The target is an HTH marR-type domain-containing protein from unclassified Candidatus Micrarchaeota: MDNLRPLLKLKACRSILALKDVTQEWYISKLAGQSEATYVFTTCLVRKLQNLGLVECKPKGRAKIVKLTEKGMSLANSLEDMVKLTKLSANP

The starting binder is a nanobody, numbered sequentially along its chain: QVQLQESGGGLVQAGGSLRLSCVASGRLSSDTVMVWFRQAPGKERKFVAAIDREFIEYAESVKGRFTISRDNAKNTVHLQMNSLKPEDTAVYYCHSIDTDTGLDYWGKGTQVTVSS

A model of the two together, with the target as the first chain:
């Protein structure tokens, strides 16, 4: 549960779900913008995800591009399914 | 505690160059990301450039004109600003982020004014 709790925050979920779009080159400031998060939050999140084996960082020149690993994509799919279940429920 | 001190700001004509420095006092971890932000009057603070141990990122508006570099022996980060434009006028802030702990620190800023 300790590793899961920070990943369930709204901005973390937005970031993980954004990374599913493999057509984008996700450098940190772009991911932050898409997720409505600060650069500080996003760079710390990426470090945490990398430590959990959920993302990898690939060089492009001197820049770093964030990508989901196979494990990370599995987590992202599970998060997406959770979101879909809440949308299919009657809203109070 | 980390304290950050920027220097190198000033008044320069469009097309000119300035070199900003940010000196950290205190211990920085190897996982520290150093960032330059800027804030024009009445506007929000905007990302300019970042450097960690291996990687560098630039805002699109400064790519090819600005260069960030780091001297770990002197705990110093530099921002070389070339081909300056009036829209680069802002207070420039140095920011350190320890990505393991989430601790971050801001400098007090240095004014850059680019006249046409």
């Amino acid at each position: 549960m300790d590793n899961l709790r920070p990943l369930l925050k709204l901005k973390a979920c937005r970031s993980i779900l954004a990374l599913k779009d493999v057509t984008q080159e996700w450098y940190i400031s772009k991911l932050a913008g898409q997720s409505e998060a600060t650069y500080v939050f996003t760079t710390c999140l990426v470090r945490k995800l990398q430590n959990l084996g959920l993302v990898e960082c690939k060089p492009k020149g001197r820049a770093k591009i964030v990508k989901l690993t196979e494990k990370g994509m599995s987590l992202a799919n599970s998060l997406e399914d959770m979101v879909k279940l809440t949308k299919l429920s009657a809203n109070p | 505690q980390v304290q950050l001190q920027e220097s190198g700001g000033g008044l320069v004509q469009a097309g000119g160059s300035l070199r900003l420095s940010c000196v950290a006092s205190g211990r920085l971890s190897s996982d520290t990301v150093m960032v330059w932000f800027r804030q024009a009057p009445g506007k929000e603070r905007k990302f300019v450039a970042a450097i960690d141990r291996e990687f560098i990122e630039y805002a699109e508006s400064v790519k090819g004109r600005f260069t960030i570099s780091r001297d770990n022996a002197k705990n110093t980060v530099h921002l070389q600003m070339n081909s300056l434009k009036p829209e680069d006028t802002a207070v420039y802030y140095c920011h350190s982020i320890d990505t393991d702990t989430g601790l971050d620190y801001w400098g007090k800023g240095t004014q850059v004014t680019v006249s046409s």

All structures and effects on binding here are a prediction model's presumably reasonable guesses, not measurements.

## Step 1: positions 55, 56 and 99

The binder takes methionine in place of Phe55 and leucine in place of Ile56 in CDR2, plus asparagine in place of Thr99 in CDR3. Phe55 rests on target Pro59, Ala63 and Lys64, Ile56 pairs backbones with target Arg62, and Thr99 touches target Thr43 and Arg47. Is this positive, negative or null for predicted affinity?

Result: Strongly negative, most likely. The model cannot place the variant reliably, so contacts do not reveal which mutation is responsible. The starting design remains the parent sequence.

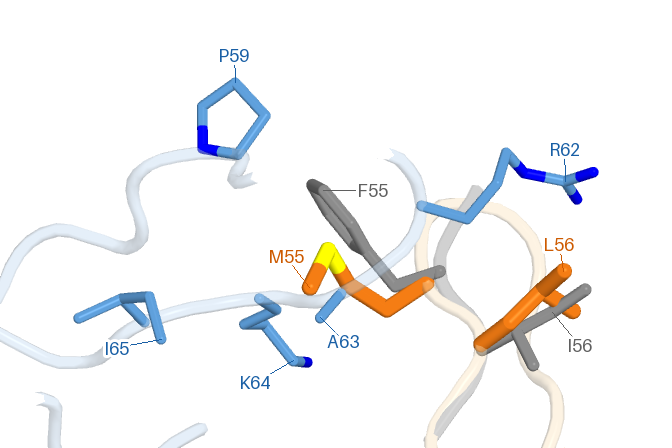
Methionine and leucine (orange) in place of Phe55 and Ile56 (gray), laid onto the parent's pose, with target Pro59, Arg62, Ala63 and Lys64 (blue). In every panel, a dashed line is a polar contact in that particular model; the text follows the consensus of the predictions, so the two can differ.

## Step 2: positions 56 and 57

CDR2 takes aspartate in place of both Ile56 and Glu57. Ile56 lies against target Arg62, while Glu57 touches target Tyr27 and hydrogen-bonds to Ser29 and the Ile28 and Ser29 backbone. How is predicted binding affected?

Result: Very positively, and both mutations enter the parent sequence. Asp56 keeps the backbone pairing and adds a salt bridge to Arg62. Asp57 retains the hydrogen bonds and also meets target Tyr39. Binder Phe37 now reaches target Val40, and binder Tyr58 bonds to Ser29. Charge pairing and a shorter acid plausibly tighten the fit, though their contributions cannot be separated.

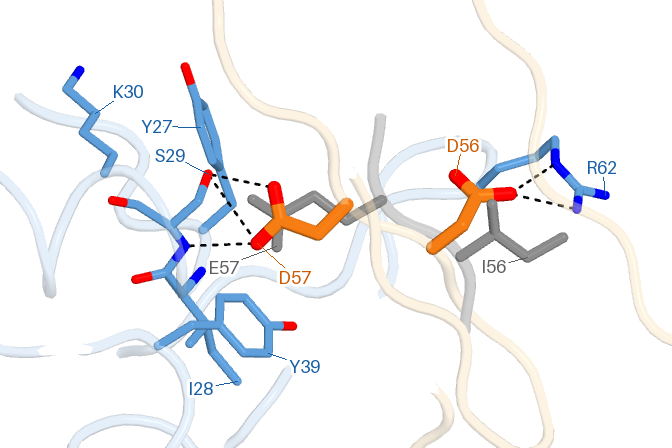
Aspartate in place of Ile56 and Glu57, with target Tyr27, Ile28, Ser29, Tyr39 and Arg62.

## Step 3: position 95

CDR3 takes tyrosine in place of His95, which leans on target Val40. Would this variant be expected to bind less well than the parent sequence?

Result: No, it is predicted to bind better, and Tyr95 is kept. It still contacts Val40, although binder Ile97 leaves that residue and binder Val35 leaves target Tyr39. The larger, less polar ring may cover the valine better.

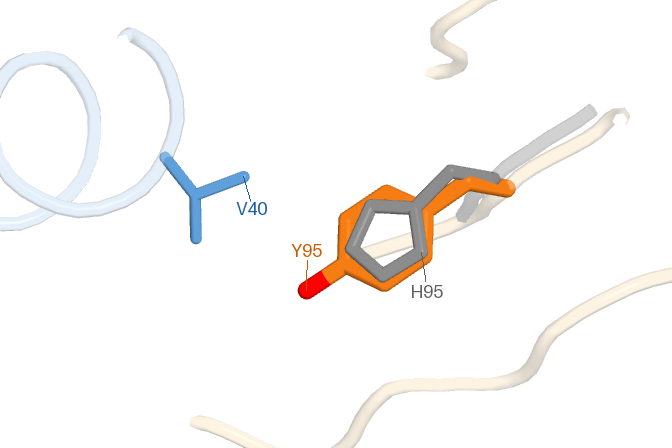
Tyrosine in place of His95, with target Val40.

## Step 4: positions 31 and 95

The binder takes serine in place of Asp31, the CDR1 salt-bridge partner of target Arg47, and tryptophan in place of Tyr95, beside target Val40. Does this strengthen modelled binding?

Result: No, predicted binding gets much weaker, and the parent stands. Ser31 offers Arg47 only a hydrogen bond. Trp95 still meets Val40, but binder Thr99 loses target Thr43 and Cys44. The missing charge, the bulkier ring or both could be responsible.

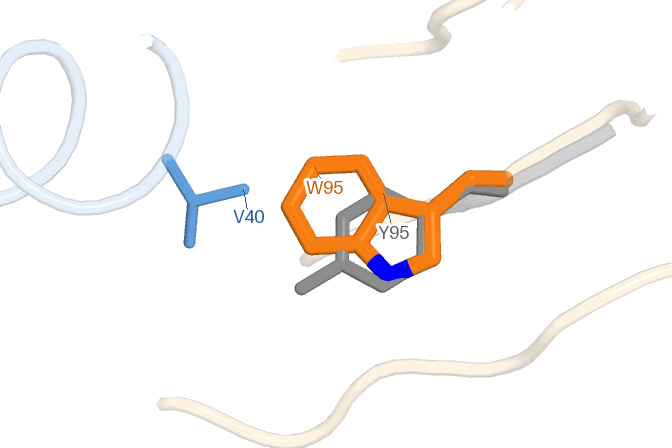
Tryptophan in place of Tyr95, with target Val40.

## Step 5: position 99

CDR3 takes tyrosine in place of Thr99, which sits against Thr43, Cys44 and Arg47 on a target helix. Is this a gain or a loss for predicted binding?

Result: Seemingly a large loss, so threonine stays. No convincing bound arrangement emerges. A reasonable inference is that this spot on the helix lacks room for an aromatic ring.

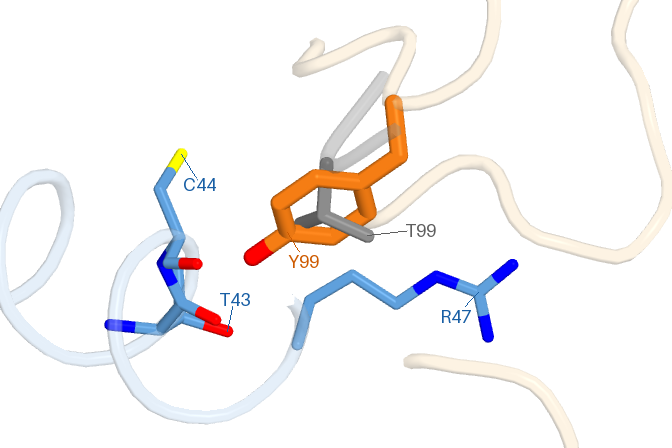
Tyrosine in place of Thr99, laid onto the parent's pose, with target Thr43, Cys44 and Arg47.

## Step 6: position 103

The mutation is lysine in place of Leu103, a CDR3 residue with no lasting hold on the target. Is it positive, negative or null for computed affinity?

Result: Null, most likely, and the parent keeps leucine. Lysine also makes no consistent contact, which probably explains why trading a hydrophobic side chain for a charged one matters so little.

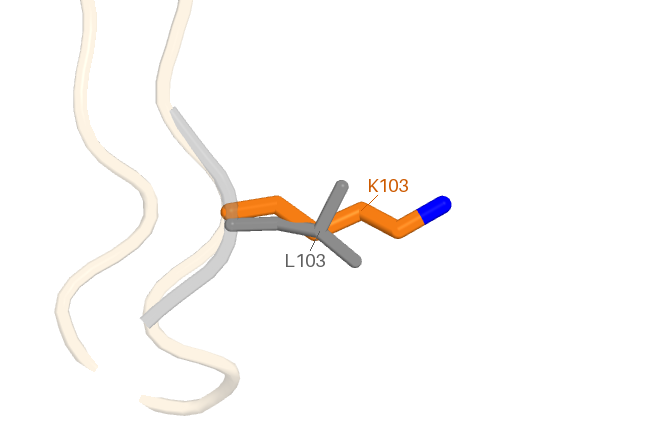
Lysine in place of Leu103, with no target residue close enough to draw.

## Step 7: positions 55, 58 and 95

The binder takes leucine in place of Phe55, aspartate in place of Tyr58 and arginine in place of Tyr95. Phe55 covers target Pro59 and Arg62 through Lys64, the Tyr58 backbone bonds to target Ser29, and Tyr95 touches target Val40. How is predicted binding affected?

Result: Very negatively, and none is kept. The model finds no dependable complex. Placing a charge against the nonpolar valine could be costly, as could losing aromatic surface, but neither is tested alone.

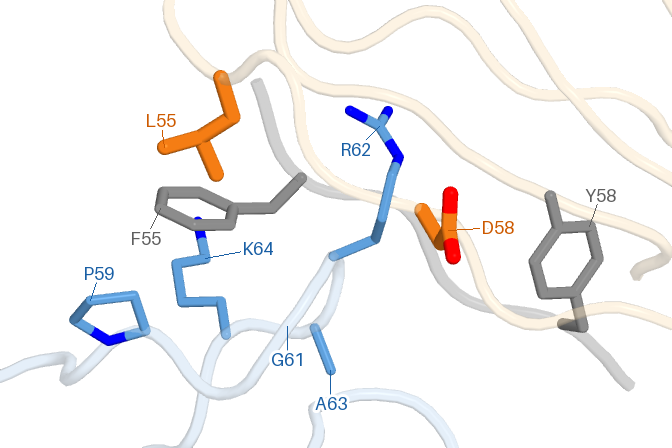
Leucine and aspartate in place of Phe55 and Tyr58, laid onto the parent's pose, with target Pro59, Arg62, Ala63 and Lys64.

## Step 8: positions 31, 97 and 99

The binder takes leucine in place of both Asp31 and Ile97, and isoleucine in place of Thr99. Asp31 pairs with target Arg47, Ile97 touches target Cys44, and Thr99 meets both of those and Thr43. Would the variant be expected to bind less well?

Result: Yes, less well in the model, so the parent stands. Leu97 adds contact with target Val40, but Leu31 and Ile99 merely lie against Arg47. Extra hydrophobic surface apparently cannot replace the salt bridge and threonine's fit.

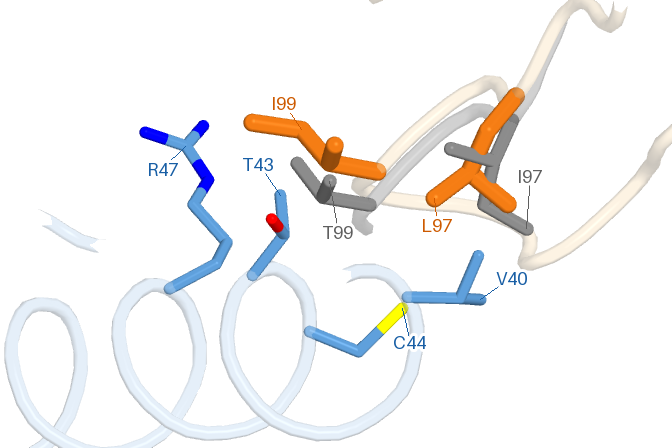
Leucine and isoleucine in place of Ile97 and Thr99, with target Val40, Thr43, Cys44 and Arg47.

## Step 9: positions 56, 99 and 100

The binder takes threonine in place of Asp56, proline in place of Thr99 and glycine in place of Asp100. The aspartates form salt bridges with target Arg62 and Arg47, respectively, and Thr99 touches target Thr43, Cys44 and Arg47. Does this strengthen modelled binding?

Result: Yes, predicted binding strengthens, and all three join the parent sequence. Both salt bridges disappear: Thr56 keeps only the backbone bond, and Gly100 just grazes Arg47. Pro99 retains threonine's contacts, and binder Val35 regains target Tyr39. The contacts hardly explain the gain; proline and glycine may favor a loop shape that suits the helix.

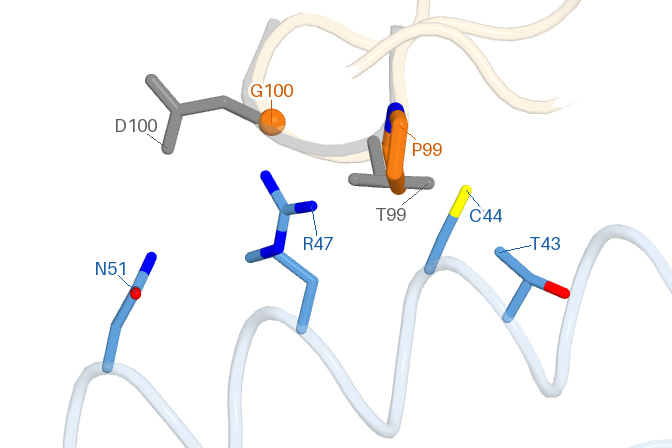
Proline and glycine in place of Thr99 and Asp100, with target Thr43, Cys44, Arg47 and Asn51.

## Step 10: positions 54 and 55

CDR2 takes aspartate in place of Glu54, which only brushes target Arg62, and alanine in place of Phe55, which covers target Pro59, Ala63 and Lys64. Is this a predicted gain or loss for binding?

Result: Seemingly a loss, and the parent stands. Asp54 stays peripheral, while Ala55 reaches only Lys64. Losing the ring's packing is the likelier cause.

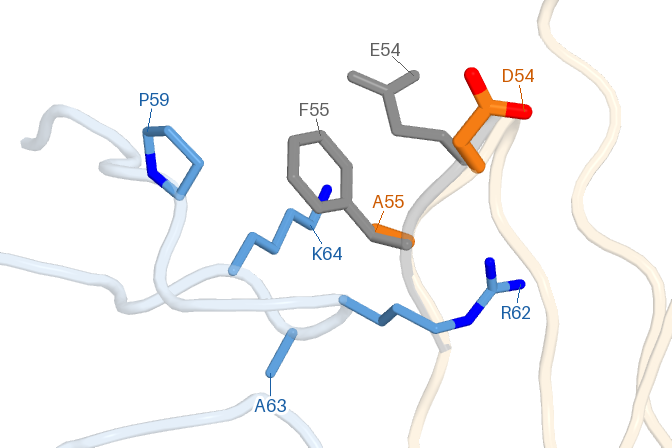
Aspartate and alanine in place of Glu54 and Phe55, with target Pro59, Arg62, Ala63 and Lys64.

## Step 11: positions 50, 57 and 100

The binder takes tyrosine in place of Ala50 and glutamine in place of both Asp57 and Gly100. Ala50 and Asp57 touch target Tyr39, Asp57 also hydrogen-bonds to target Ile28 and Ser29, and Gly100 skims target Arg47. Is this positive, negative or null for predicted affinity?

Result: Strongly negative, most likely, and none is kept. The binder's placement becomes uncertain. Tyr50 might crowd Tyr39, and neutral glutamine might suit the backbone hydrogen bonds less well than aspartate.

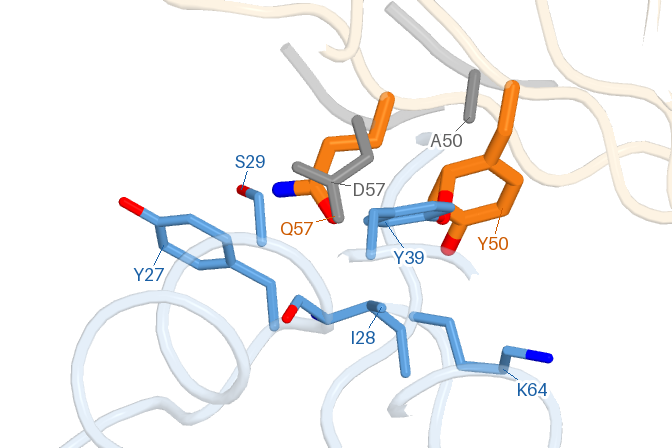
Tyrosine and glutamine in place of Ala50 and Asp57, with target Ile28, Ser29 and Tyr39.

## Step 12: positions 54 and 99

The binder takes aspartate in place of Glu54, at the fringe of target Arg62, and methionine in place of Pro99, seated on target Thr43, Cys44 and Arg47. How is computed binding affected?

Result: Very negatively, so the parent stands. No trustworthy complex is predicted. Since Asp54 leaves the binder in place in step 10, suspicion falls on the long, flexible methionine.

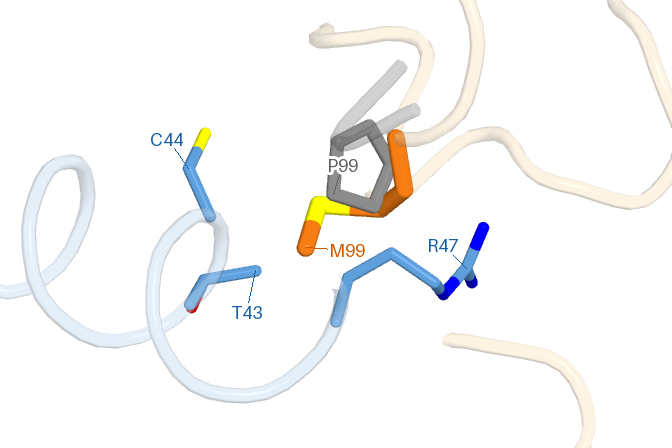
Methionine in place of Pro99, laid onto the parent's pose, with target Thr43, Cys44 and Arg47.

## Step 13: positions 31, 55 and 99

The binder takes tryptophan in place of both Asp31 and Phe55, and phenylalanine in place of Pro99. Asp31 and Pro99 hold the target helix around Arg47, while Phe55 covers target Pro59, Ala63 and Lys64. Would this variant be expected to bind less well?

Result: Yes, far less well by prediction, and it is dropped. The binder docks differently, with Trp55 on target Arg47, Lys48 and Asn51, Phe99 on target Phe41, Cys44, Leu45 and Lys48, and Trp31 lacking a stable partner. The original arrangement probably cannot accommodate so much bulk.

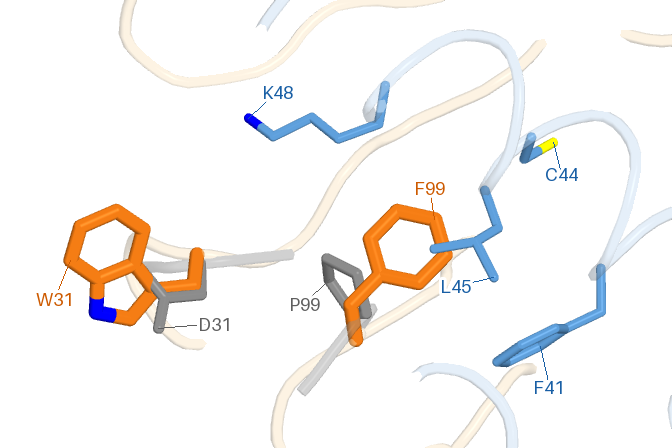
Tryptophan and phenylalanine in place of Asp31 and Pro99, the parent laid onto the new pose, with target Phe41, Cys44, Leu45 and Lys48.

## Step 14: position 99

CDR3 takes aspartate in place of Pro99, which touches target Thr43, Cys44 and the positively charged Arg47. Does this strengthen modelled binding?

Result: No, predicted binding gets much weaker, and proline stays. Asp99 forms a salt bridge with Arg47 but loses Thr43 and Cys44. Close fit and loop shape seem to matter more here than charge pairing.

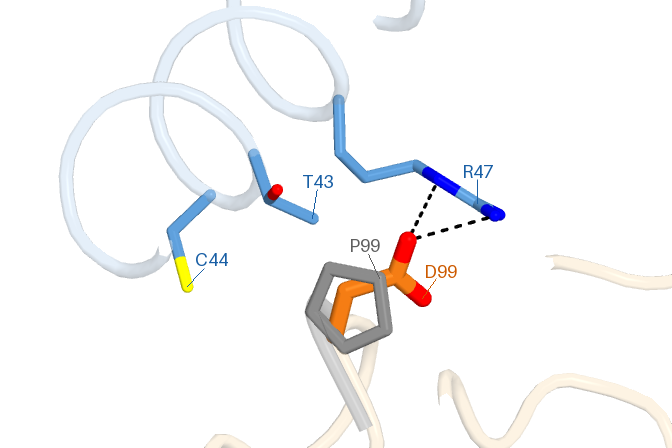
Aspartate in place of Pro99, with target Thr43, Cys44 and Arg47.

## Step 15: positions 52 and 56

CDR2 takes tyrosine in place of Asp52, the salt-bridge partner of target Lys64, and glutamine in place of Thr56, which pairs backbones with target Arg62. Is this a gain or a loss for predicted binding?

Result: Seemingly a heavy loss, and neither is kept. The model settles on no clear complex. Because the backbone bond at 56 survives several different side chains, replacing Asp52's charge with a ring is the likelier cause.

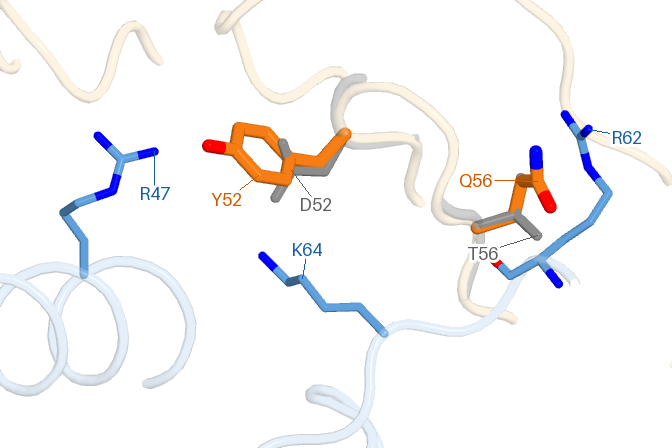
Tyrosine and glutamine in place of Asp52 and Thr56, laid onto the parent's pose, with target Arg47, Arg62 and Lys64.

## Step 16: positions 31 and 95

The binder takes tyrosine in place of Asp31, which pairs with target Arg47, and isoleucine in place of Tyr95, which covers target Val40. Is this positive, negative or null for computed affinity?

Result: Strongly negative, most likely, so the parent stands. Neither new residue holds a consistent contact, and binder Ile97 and Pro99 leave target Cys44. New contacts by binder Asp57 and Ile97 apparently cannot offset the loosened grip on the helix.

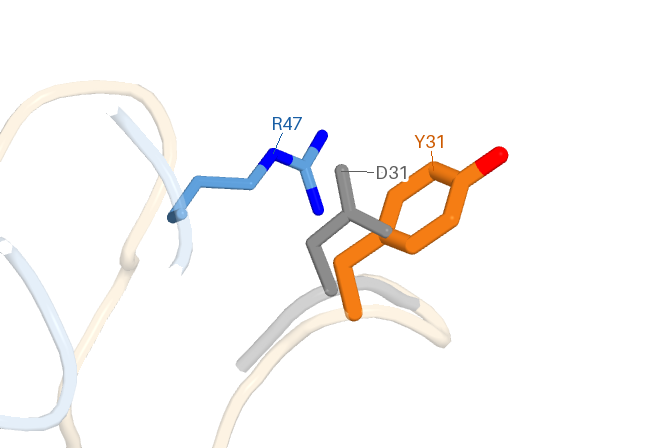
Tyrosine in place of Asp31, with target Arg47.

## Step 17: positions 95 and 99

CDR3 takes alanine in place of Tyr95, beside target Val40, and leucine in place of Pro99, against target Thr43, Cys44 and Arg47. How is predicted binding affected?

Result: Very negatively, and both are dropped. The binder shifts, leaving Ala95 without a regular partner and Leu99 on target Phe41, Cys44, Leu45 and Lys48. Removing a ring while enlarging position 99 probably spoils the loop's match to the helix.

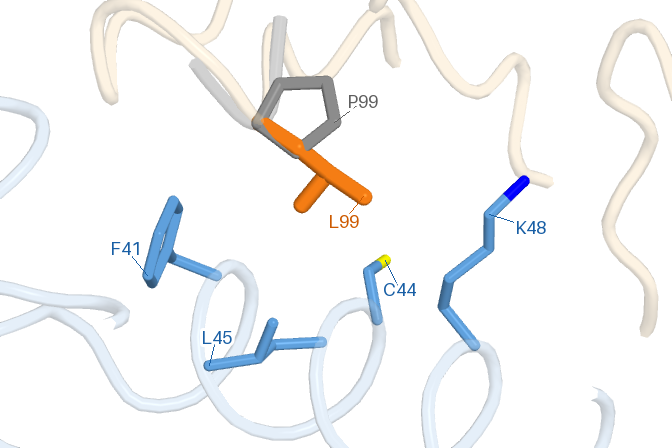
Leucine in place of Pro99, the parent laid onto the new pose, with target Phe41, Cys44, Leu45 and Lys48.

## Step 18: positions 56 and 99

The binder takes lysine in place of Thr56, backbone-bonded to target Arg62, and valine in place of Pro99, which meets target Thr43, Cys44 and Arg47. Would this variant be expected to bind less well?

Result: Yes, less well in the model, and the parent stands. Lys56 keeps the backbone bond but brings positive charge near Arg62, and Val99 misses Thr43. Repulsion and poorer packing may both contribute.

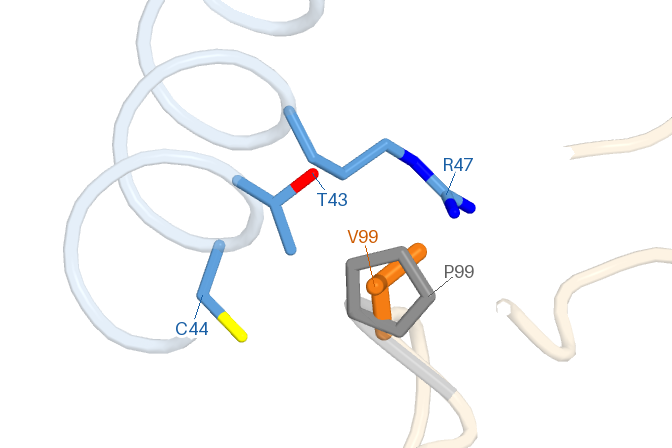
Valine in place of Pro99, with target Thr43, Cys44 and Arg47.

## What the predictions favor

The best design comes from step 9, carries Thr56, Asp57, Tyr95, Pro99 and Gly100, and is predicted to bind far better than the start: QVQLQESGGGLVQAGGSLRLSCVASGRLSSDTVMVWFRQAPGKERKFVAAIDREFTDYAESVKGRFTISRDNAKNTVHLQMNSLKPEDTAVYYCYSIDPGTGLDYWGKGTQVTVSS

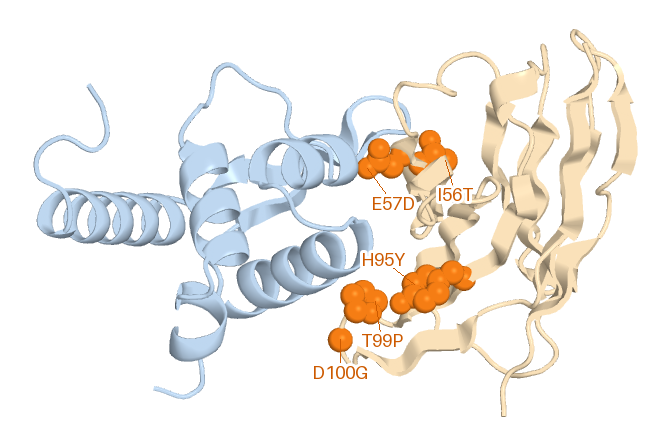
The final complex, with the target pale blue, the binder pale orange and side chains that differ from the start as orange spheres.

Along the target helix, the predictions favor aspartate at binder position 31 for Arg47, tyrosine at 95 for Val40, and isoleucine at 97 against Cys44. Position 99 wants a compact residue that meets Thr43, Cys44 and Arg47 together. Threonine does so, as does the proline that arrives alongside Thr56 and Gly100. Of the retained mutations, only Tyr95 shows its benefit alone.

In CDR2, they favor Asp52 opposite target Lys64, the Phe55 ring over target Pro59, Ala63 and Lys64, and a short acid at 57 bonding to target Ile28 and Ser29. Position 56 holds target Arg62 through its backbone, with threonine or aspartate both serving. Binder Val35, Phe47 and the small Ala50 lie against target Tyr39, while framework Glu60 and Lys63 hydrogen-bond to target Tyr27.

The predictions most clearly disfavor bulk or negative charge at binder position 99. With less certainty, since these mutations come in groups, they also argue against removing the acids at 31, 52 and 57, losing the rings at 55 and 95, enlarging Ala50, or putting positive charge at 56.